# Side-chain swaps in a nanobody against a Streptomyces STAS domain protein

The target is a STAS domain-containing protein from an unclassified Streptomyces, and the sequence used may be one domain of it. Its site is mostly helical, mixing alanines and leucines with polar residues and several arginines. Nothing here comes from a binding experiment: every structure and outcome is computed.

Target sequence: MVSDGDHVVLRLAGEITSRNAKKVGERLREALDARPGVLEVDLGRVTYLSNDGGAAFFRALRAPRPHGALVTVTHASARARTTLTQLGLARLIDIRTDSDRDEL

Starting nanobody (VHH): QVQLVESGGGLVQPGGSLRLSCAASGSTSGIWVMGWYRQAPGEQRESVASMLVDGSTYYADSVKGRFTISRDNAKNTVALQMNSLKPEDTAVYYCHAFELTEDRFNQYWGQGTQVTVSS

Modelled complex:
């Protein structure tokens, strides 16, 4: 976890599945408990994200963000982004791509 | 608890249409999203379409423009209208619901319904 007071980066790696979703959710909640202005969740080293892995984001984000924290997901694979979007997580976070946003 | 019952699968020729239906029963007030996934033999289960509680929808790129997800509030059902079907759409289609409340998150899956697109 990298922090500069207002911008916290949480880098995740490997497969995120039912086996570790609770631990991933706990790491997300710990990062939010630091009250960042922005929490960046870097999925660049994540090789697989299951539905249960995606649900870890819901578990961490289900509580209101009373401090106005913005949560953004970066470097997610196309398959991981599809999982998060299919589950409706885009309502809770900004999902970024590595490419330009000139597409519809 | 939520139970999901699917219907509408079957065999169809390329270019044809099918309509899948998924009825949700039980304690459905906490459902955040309902949708469809599919799995072909030897493949991972993949996203097809979903509808959030506010009515917004998402489609996989491979089905955009051909498939339409809709909701019938009177029957607490979601449907998937599948038009212009192709052999690559052949798969078992699963209804999925995700419950999200302050106290719970749970996933529910239907038993699956076979869709076969073949001459």
């Amino acid at each position: 976890m990298v922090s500069d007071g207002d911008h916290v980066v949480l880098r995740l790696a490997g497969e995120i599945t039912s086996r570790n979703a609770k631990k991933v959710g706990e790491r997300l909640r710990e990062a939010l408990d630091a009250r960042p202005g922005v929490l960046e969740v870097d999925l660049g080293r994540v090789t697989y994200l299951s539905n249960d892995g995606g649900a870890a984001f819901f578990r961490a984000l289900r509580a209101p963000r009373p401090h106005g924290a913005l949560v953004t997901v970066t470097h997610a694979s196309a398959r991981a982004r599809t999982t998060l979007t299919q589950l409706g997580l885009a309502r809770l976070i900004d999902i970024r791509t590595d490419s330009d946003r000139d597409e519809l | 608890q939520v139970q999901l019952v699917e219907s509408g699968g079957g065999l169809v020729q390329p270019g044809g249409s099918l309509r899948l239906s998924c009825a949700a029963s039980g304690s459905t007030s906490g459902i955040w999203v309902m949708g469809w996934y599919r799995q072909a033999p030897g493949e991972q289960r993949e996203s097809v379409a979903s509808m959030l509680v506010d009515g917004s929808t998402y489609y996989a790129d491979s089905v955009k423009g051909r498939f339409t997800i809709s909701r019938d509030n009177a029957k607490n059902t979601v449907a998937l209208q599948m038009n212009s079907l192709k052999p690559e759409d052949t798969a078992v289609y699963y209804c999925h619901a995700f419950e999200l409340t302050e106290d719970r998150f749970n996933q529910y899956w239907g038993q699956g319904t076979q869709v076969t697109v073949s001459s």

Numbering is sequential along each chain and follows no antibody scheme. Target residues are labelled as such; all others belong to the binder, whose variable loops are CDR1, CDR2 and CDR3. Each variant is made from the running best, initially the starting design, and compared with it.

## 1. S56D/Y59G/F98L/E102D

In CDR2, S56 hydrogen-bonds to target R91 and Y59 has no steady contact. In CDR3, F98 rests on target F58 and E102 has a backbone hydrogen bond to target R62. What does S56D/Y59G/F98L/E102D do?

Result: The variant is predicted to bind more tightly and becomes the running best. D56 forms a salt bridge with target R91, D102 forms one with target R62, and L98 still meets target F58. Elsewhere, Q44 gains contact with target Y48, and W109 with target N51. Pairing acids with arginines plausibly helps, though no swap can be credited alone.

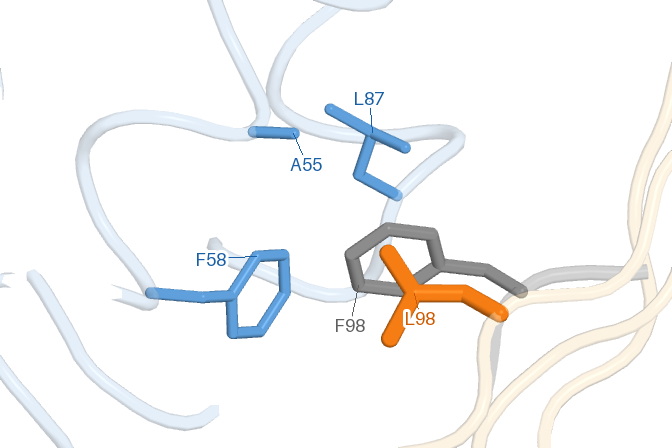
F98L beside target A55, F58 and L87, with the old side chain gray, the new one orange and target residues blue. Dashes in these pictures mark polar contacts in a single prediction; the text goes by what most predictions agree on, which may be fewer bonds.

## 2. S50T/L98V

S50 in CDR2 lies against target Q86 and hydrogen-bonds to its backbone, while L98 touches target F58. How does S50T/L98V fare?

Result: It is predicted to bind much more weakly, and no reliable pose emerges. Both new side chains branch close to the backbone, which may crowd position 50 or alter packing at 98.

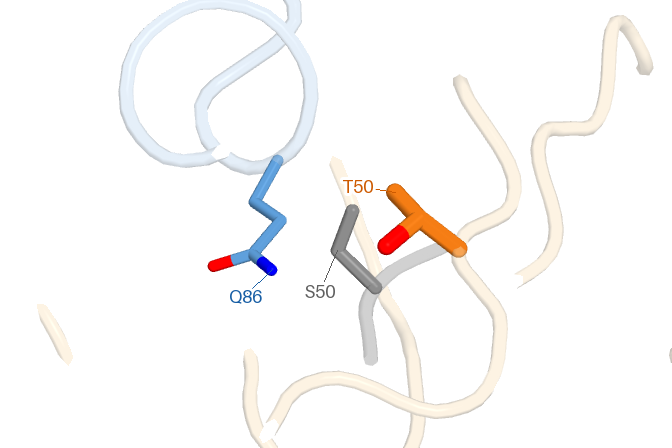
S50T beside target Q86.

## 3. L98W/F105M/Q107F

Within CDR3, L98 contacts target F58, F105 covers target A55 and F58, and Q107 hydrogen-bonds to target N51 and D52. What follows from L98W/F105M/Q107F?

Result: The set is computed to be strongly unfavorable, leaving the binder's placement uncertain. Phenylalanine cannot make glutamine's side-chain hydrogen bonds, and tryptophan may be too bulky at 98.

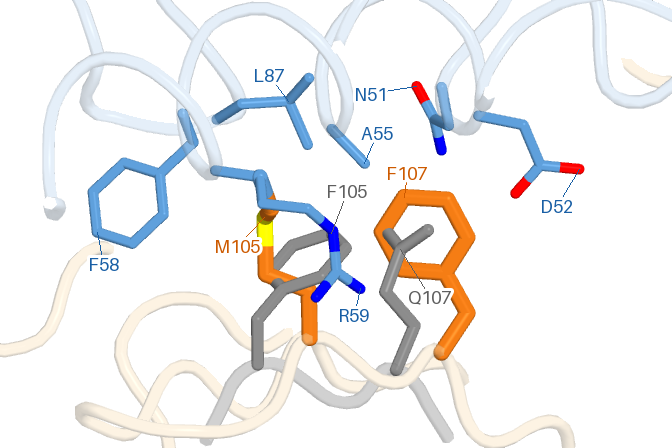
F105M and Q107F near target N51, D52, A55 and F58.

## 4. S50D/L98F/F105Y

S50 bonds to the backbone of target Q86, L98 meets target F58, and F105 lies over target A55 and F58. How does S50D/L98F/F105Y compare?

Result: Much weaker binding is predicted, without a dependable structure. L98F only restores the starting residue, so a likelier cause is the aspartate, which cannot donate a hydrogen bond as serine does.

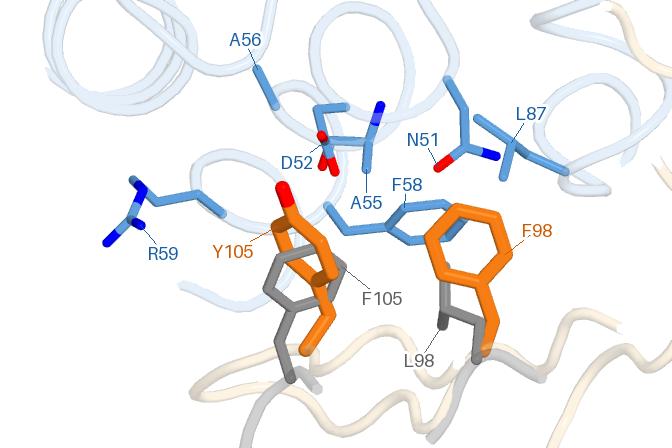
F105Y and L98F overlaid on the earlier pose, near target A55, F58 and L87.

## 5. D54E/G59S/D102L

D54 in CDR2 forms a salt bridge with target R91, D102 forms one with target R62, and G59 has no lasting contact. What comes of D54E/G59S/D102L?

Result: The swaps are predicted to impair binding greatly. E54 keeps its salt bridge, but L102 only grazes target R62. Q107 gains packing against target N51, while Q44 leaves target Y48. The lost charge pair may contribute, but these contacts do not clearly explain so large a drop.

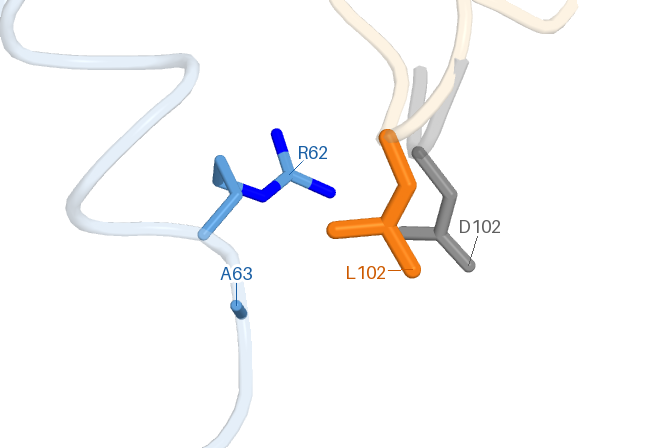
D102L near target R62 and A63, with the old binder overlaid on the new pose.

## 6. D56Q/H96N/L98Y

D56 pairs with target R91, H96 in CDR3 brushes target N51 and L87, and L98 contacts target F58. What is the effect of D56Q/H96N/L98Y?

Result: This variant is predicted to bind far more weakly, and its contacts cannot be assigned. Glutamine removes a charge that complemented the arginine, and tyrosine may push a hydroxyl into nonpolar surroundings.

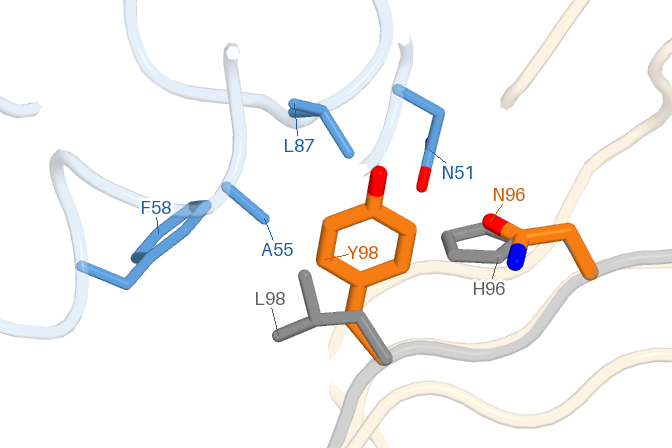
L98Y and H96N overlaid on the earlier pose, near target N51, A55, F58 and L87.

## 7. Y58D/G59D/L98V/F105I

Y58 in CDR2 leans on target T85 and Q86, while G59 lacks a steady partner. L98 touches target F58, and F105 touches target A55 and F58. How does Y58D/G59D/L98V/F105I perform?

Result: It is computed to be highly unfavorable, with no settled pose. Three packing side chains shrink together, which probably leaves the target's helices less well covered.

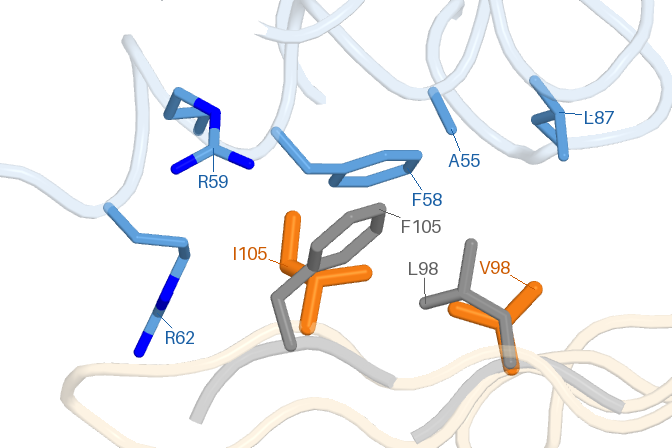
F105I and L98V overlaid on the earlier pose, near target A55, F58 and L87.

## 8. S50K/Y58I/L98F/D102Q

S50 and Y58 both contact target Q86, and Y58 also reaches target T85. L98 meets target F58, and D102 pairs with target R62. What happens with S50K/Y58I/L98F/D102Q?

Result: Predicted binding falls sharply, and the complex cannot be modelled with confidence. A long, charged lysine may not fit where serine did, although the other swaps could share responsibility.

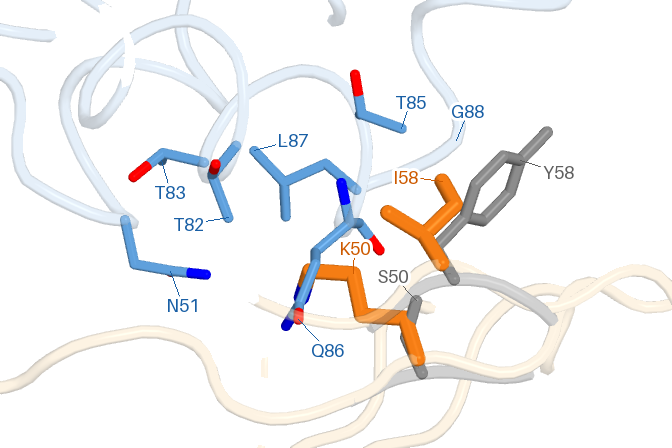
Y58I and S50K overlaid on the earlier pose, near target T85, Q86 and L87.

## 9. S50I/L100K/F105V

S50 bonds to target Q86, L100 in CDR3 lies against target F58 and R62, and F105 covers target A55 and F58. Does S50I/L100K/F105V help or hurt?

Result: It is predicted to impair binding severely, and no trustworthy pose is found. Isoleucine lacks serine's hydroxyl, lysine may repel target R62, and valine may cover too little surface.

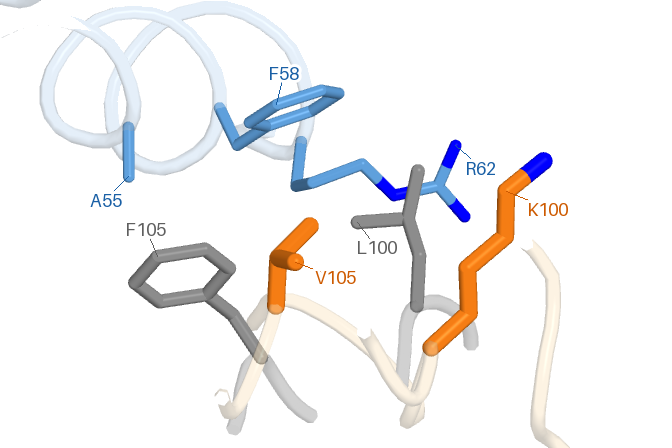
F105V and L100K overlaid on the earlier pose, near target A55, F58 and R62.

## 10. D56T/Q107E

D56 has a salt bridge to target R91, and Q107 hydrogen-bonds to target N51 and D52. What does D56T/Q107E change?

Result: The pair is predicted to bind much more weakly, with its geometry unresolved. Charge offers an explanation for either swap: one removes an acid beside an arginine, and the other puts an acid beside target D52.

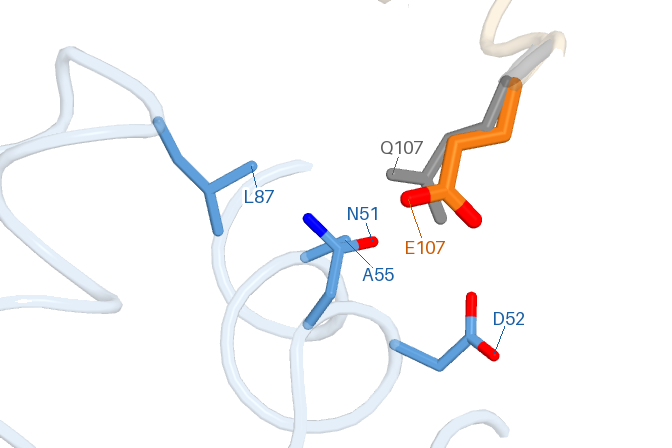
Q107E overlaid on the earlier pose, near target N51 and D52.

## 11. S50F/F105Y

S50 sits against target Q86 and bonds to its backbone, while F105 rests on target A55 and F58. Where does S50F/F105Y lead?

Result: The combination is computed to be very unfavorable and yields no credible pose. Tyrosine preserves the ring at 105, so the more drastic swap, a large ring replacing the small serine, is the likelier cause.

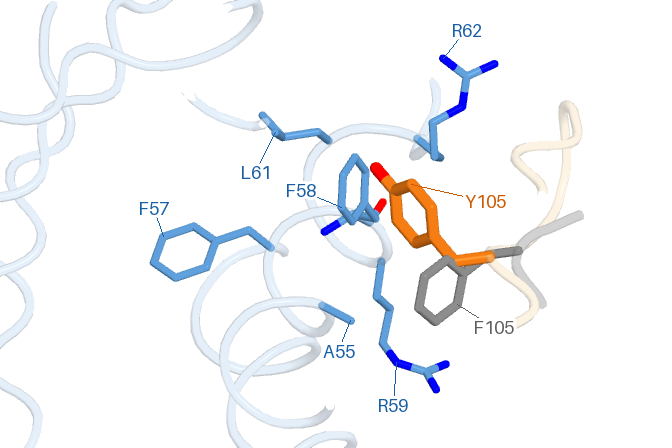
F105Y overlaid on the earlier pose, near target A55, F58 and R59.

## 12. D102Y/F105Y

D102 forms a salt bridge with target R62, and F105 rests on target A55 and F58. How does D102Y/F105Y fare?

Result: It is predicted to improve binding, and both swaps join the running best. Y105 keeps the same packing partners, while Y102 only brushes target R62, so the contacts do not explain the gain. They do suggest that the salt bridge at 102 is dispensable. Tolerance of F105Y here also points further toward S50F as the problem in variant 11.

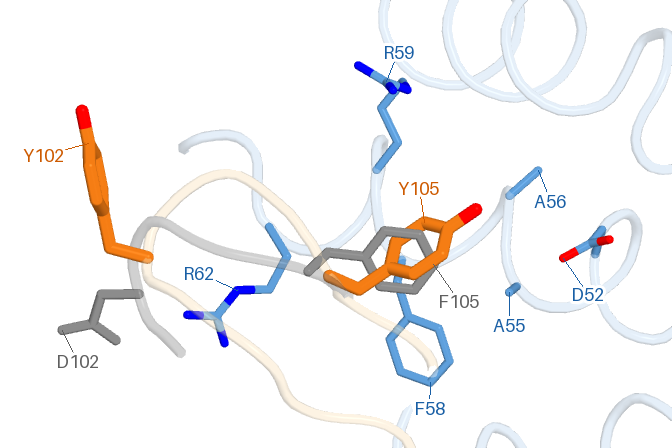
F105Y and D102Y near target A55, F58, R59 and R62.

## 13. V33I/G35D

In CDR1, V33 contacts target L87 and G35 lightly touches target Q86. What is expected of V33I/G35D?

Result: Far weaker binding is predicted, with no well-defined arrangement of the partners. Glycine may leave room for target Q86 that an aspartate would fill, though the larger isoleucine could also interfere.

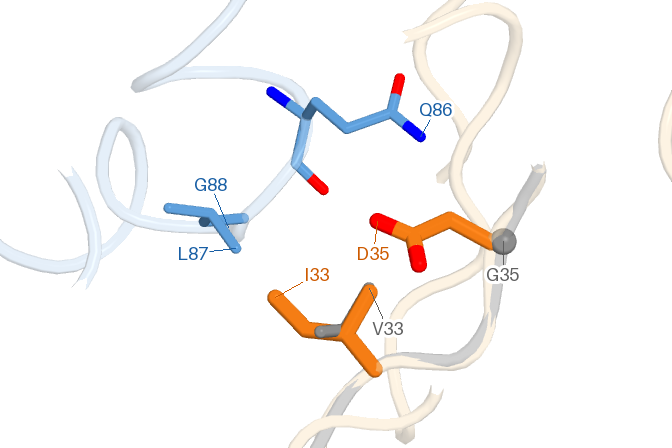
V33I and G35D overlaid on the earlier pose, near target Q86, L87 and G88.

## 14. S50T/L52F/T101W/D103Y

In CDR2, S50 bonds to target Q86 and L52 lies on target G88 and R91. In CDR3, T101 has a backbone hydrogen bond to target R62 and D103 has no stable contact. What does S50T/L52F/T101W/D103Y do?

Result: The swaps are predicted to impair binding heavily, leaving the pose in doubt. S50T recurs from variant 2, hinting that even an added methyl group fits poorly, but three new aromatic side chains could also cause crowding.

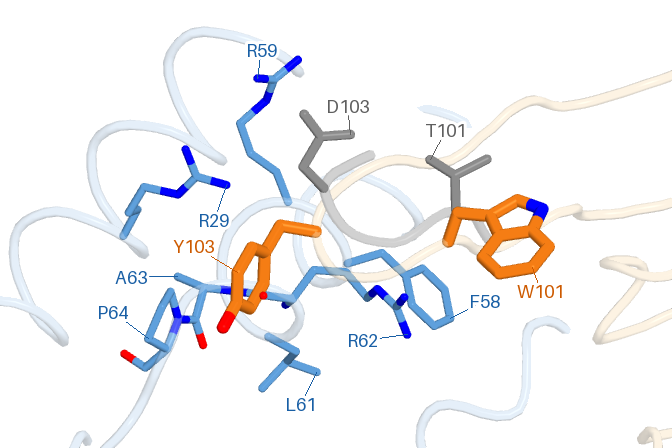
D103Y and T101W overlaid on the earlier pose, near target R59, R62 and A63.

## 15. G35R/S50G/Y58L/L100Y

G35, S50 and Y58 all border target Q86. Y58 also contacts target T85 and now hydrogen-bonds to target T82, while L100 meets target F58. How does G35R/S50G/Y58L/L100Y compare?

Result: It is computed to be strongly unfavorable, and the interface cannot be placed reliably. Adding bulk at 35 while removing the hydroxyls at 50 and 58 probably disrupts the fit around target Q86.

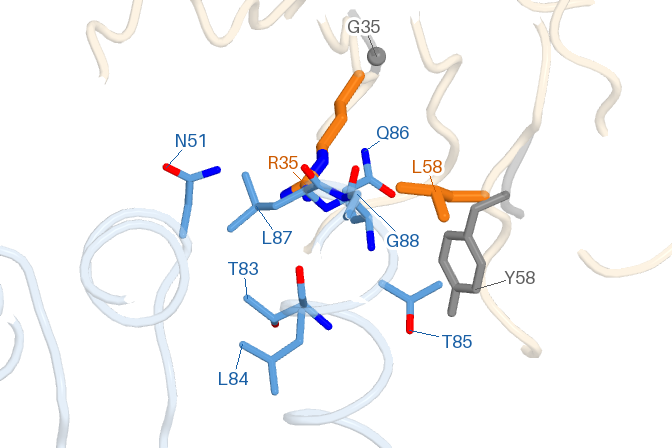
Y58L and G35R overlaid on the earlier pose, near target T85, Q86 and L87.

## 16. L52V/T101L/Y105H

L52 contacts target G88 and R91, T101 has a backbone hydrogen bond to target R62, and Y105 covers target A55 and F58. What follows from L52V/T101L/Y105H?

Result: Tighter binding is predicted, making this the running best. H105 hydrogen-bonds to target D52 and R59 and rests on target A55 and A56. V52 retains contact with target R91, and L101 only skims target R59 and R62.

Elsewhere, W32 gains contact with target R62, and L98 with target A55 and L87. Y37 loses its packing against target N51, Q44 its contact with target Y48, and Y58 its hydrogen bond to target T82. Histidine may suit this partly charged patch because its compact ring can both donate and accept hydrogen bonds, but its contribution is not isolated.

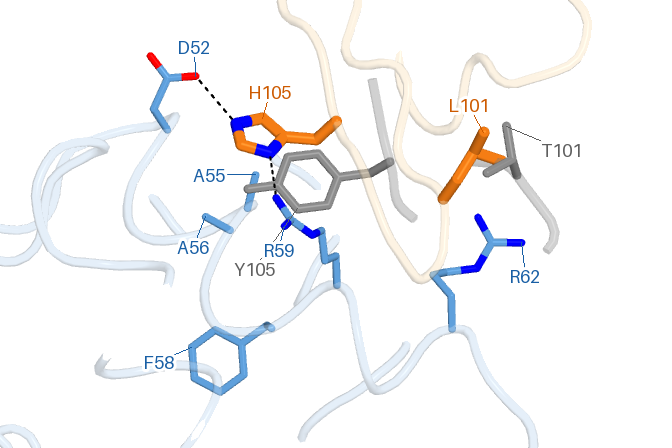
Y105H and T101L near target D52, A55, A56, R59 and R62.

## 17. D56Q/L98K

D56 pairs with target R91, and L98 now nestles against target A55 and L87. What is the effect of D56Q/L98K?

Result: The variant is predicted to bind much more weakly, with no convincing pose. It gives up the acid at 56 and probably places a charge against nonpolar side chains, and either could be costly.

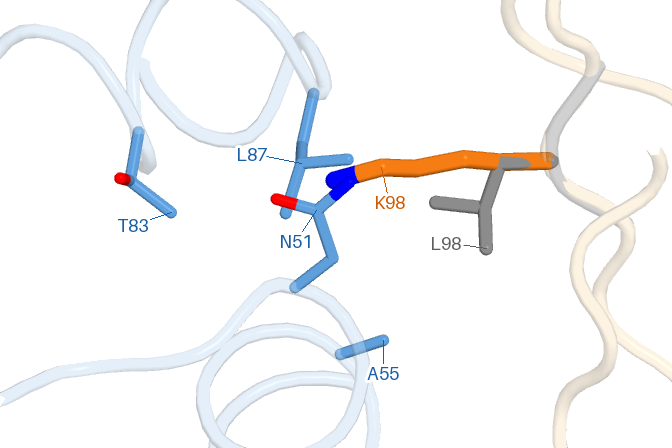
L98K overlaid on the earlier pose, near target N51, A55, T83 and L87.

## The overall best design

Variant 16 is the overall best and is predicted to bind far more tightly than the starting nanobody. It carries L52V/S56D/Y59G/F98L/T101L/E102Y/F105H, accumulated through variants 1, 12 and 16.

Final sequence: QVQLVESGGGLVQPGGSLRLSCAASGSTSGIWVMGWYRQAPGEQRESVASMVVDGDTYGADSVKGRFTISRDNAKNTVALQMNSLKPEDTAVYYCHALELLYDRHNQYWGQGTQVTVSS

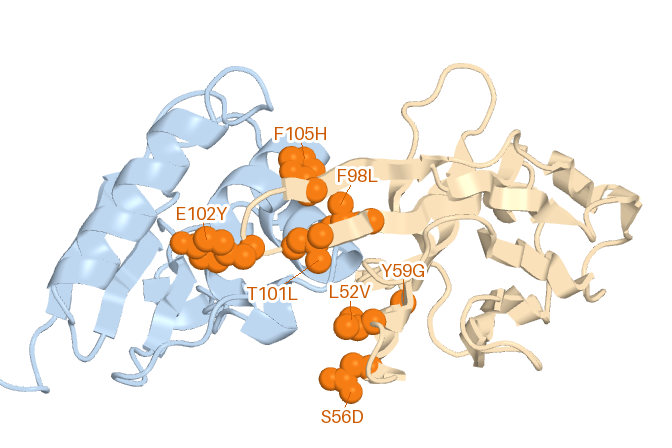
The whole final complex, with the target pale blue, the binder pale orange and side chains that differ from the start as orange spheres.

## What this target wants from a binder

Because swaps always came in groups, preferences at single positions are inferences. The predictions favor a close fit around target Q86 and L87. W32 and V33 engage target L87, while S50, Y58 and framework residues W36, Y37, S47 and A49 surround target Q86. Every variant replacing S50, G35 or Y58 has much weaker predicted binding.

At target R91, the predictions favor the acids D54 and D56, with nonpolar packing from V52. In CDR3, they favor a medium-sized hydrophobic residue, leucine, at 98 against target A55 and L87, and another at 100 against target A55, R59 and R62. Hydrogen-bonding side chains suit the polar patch: H105 for target D52 and R59, and Q107 for target N51 and D52. Position 102 need not be acidic, as its tyrosine ends up against target A60 and A63.

The predictions argue against replacing serine at 50, adding charged bulk at 35, neutralizing 56, putting lysine at 98 or 100, losing the ring at 105, or placing an acid or a nonpolar ring at 107.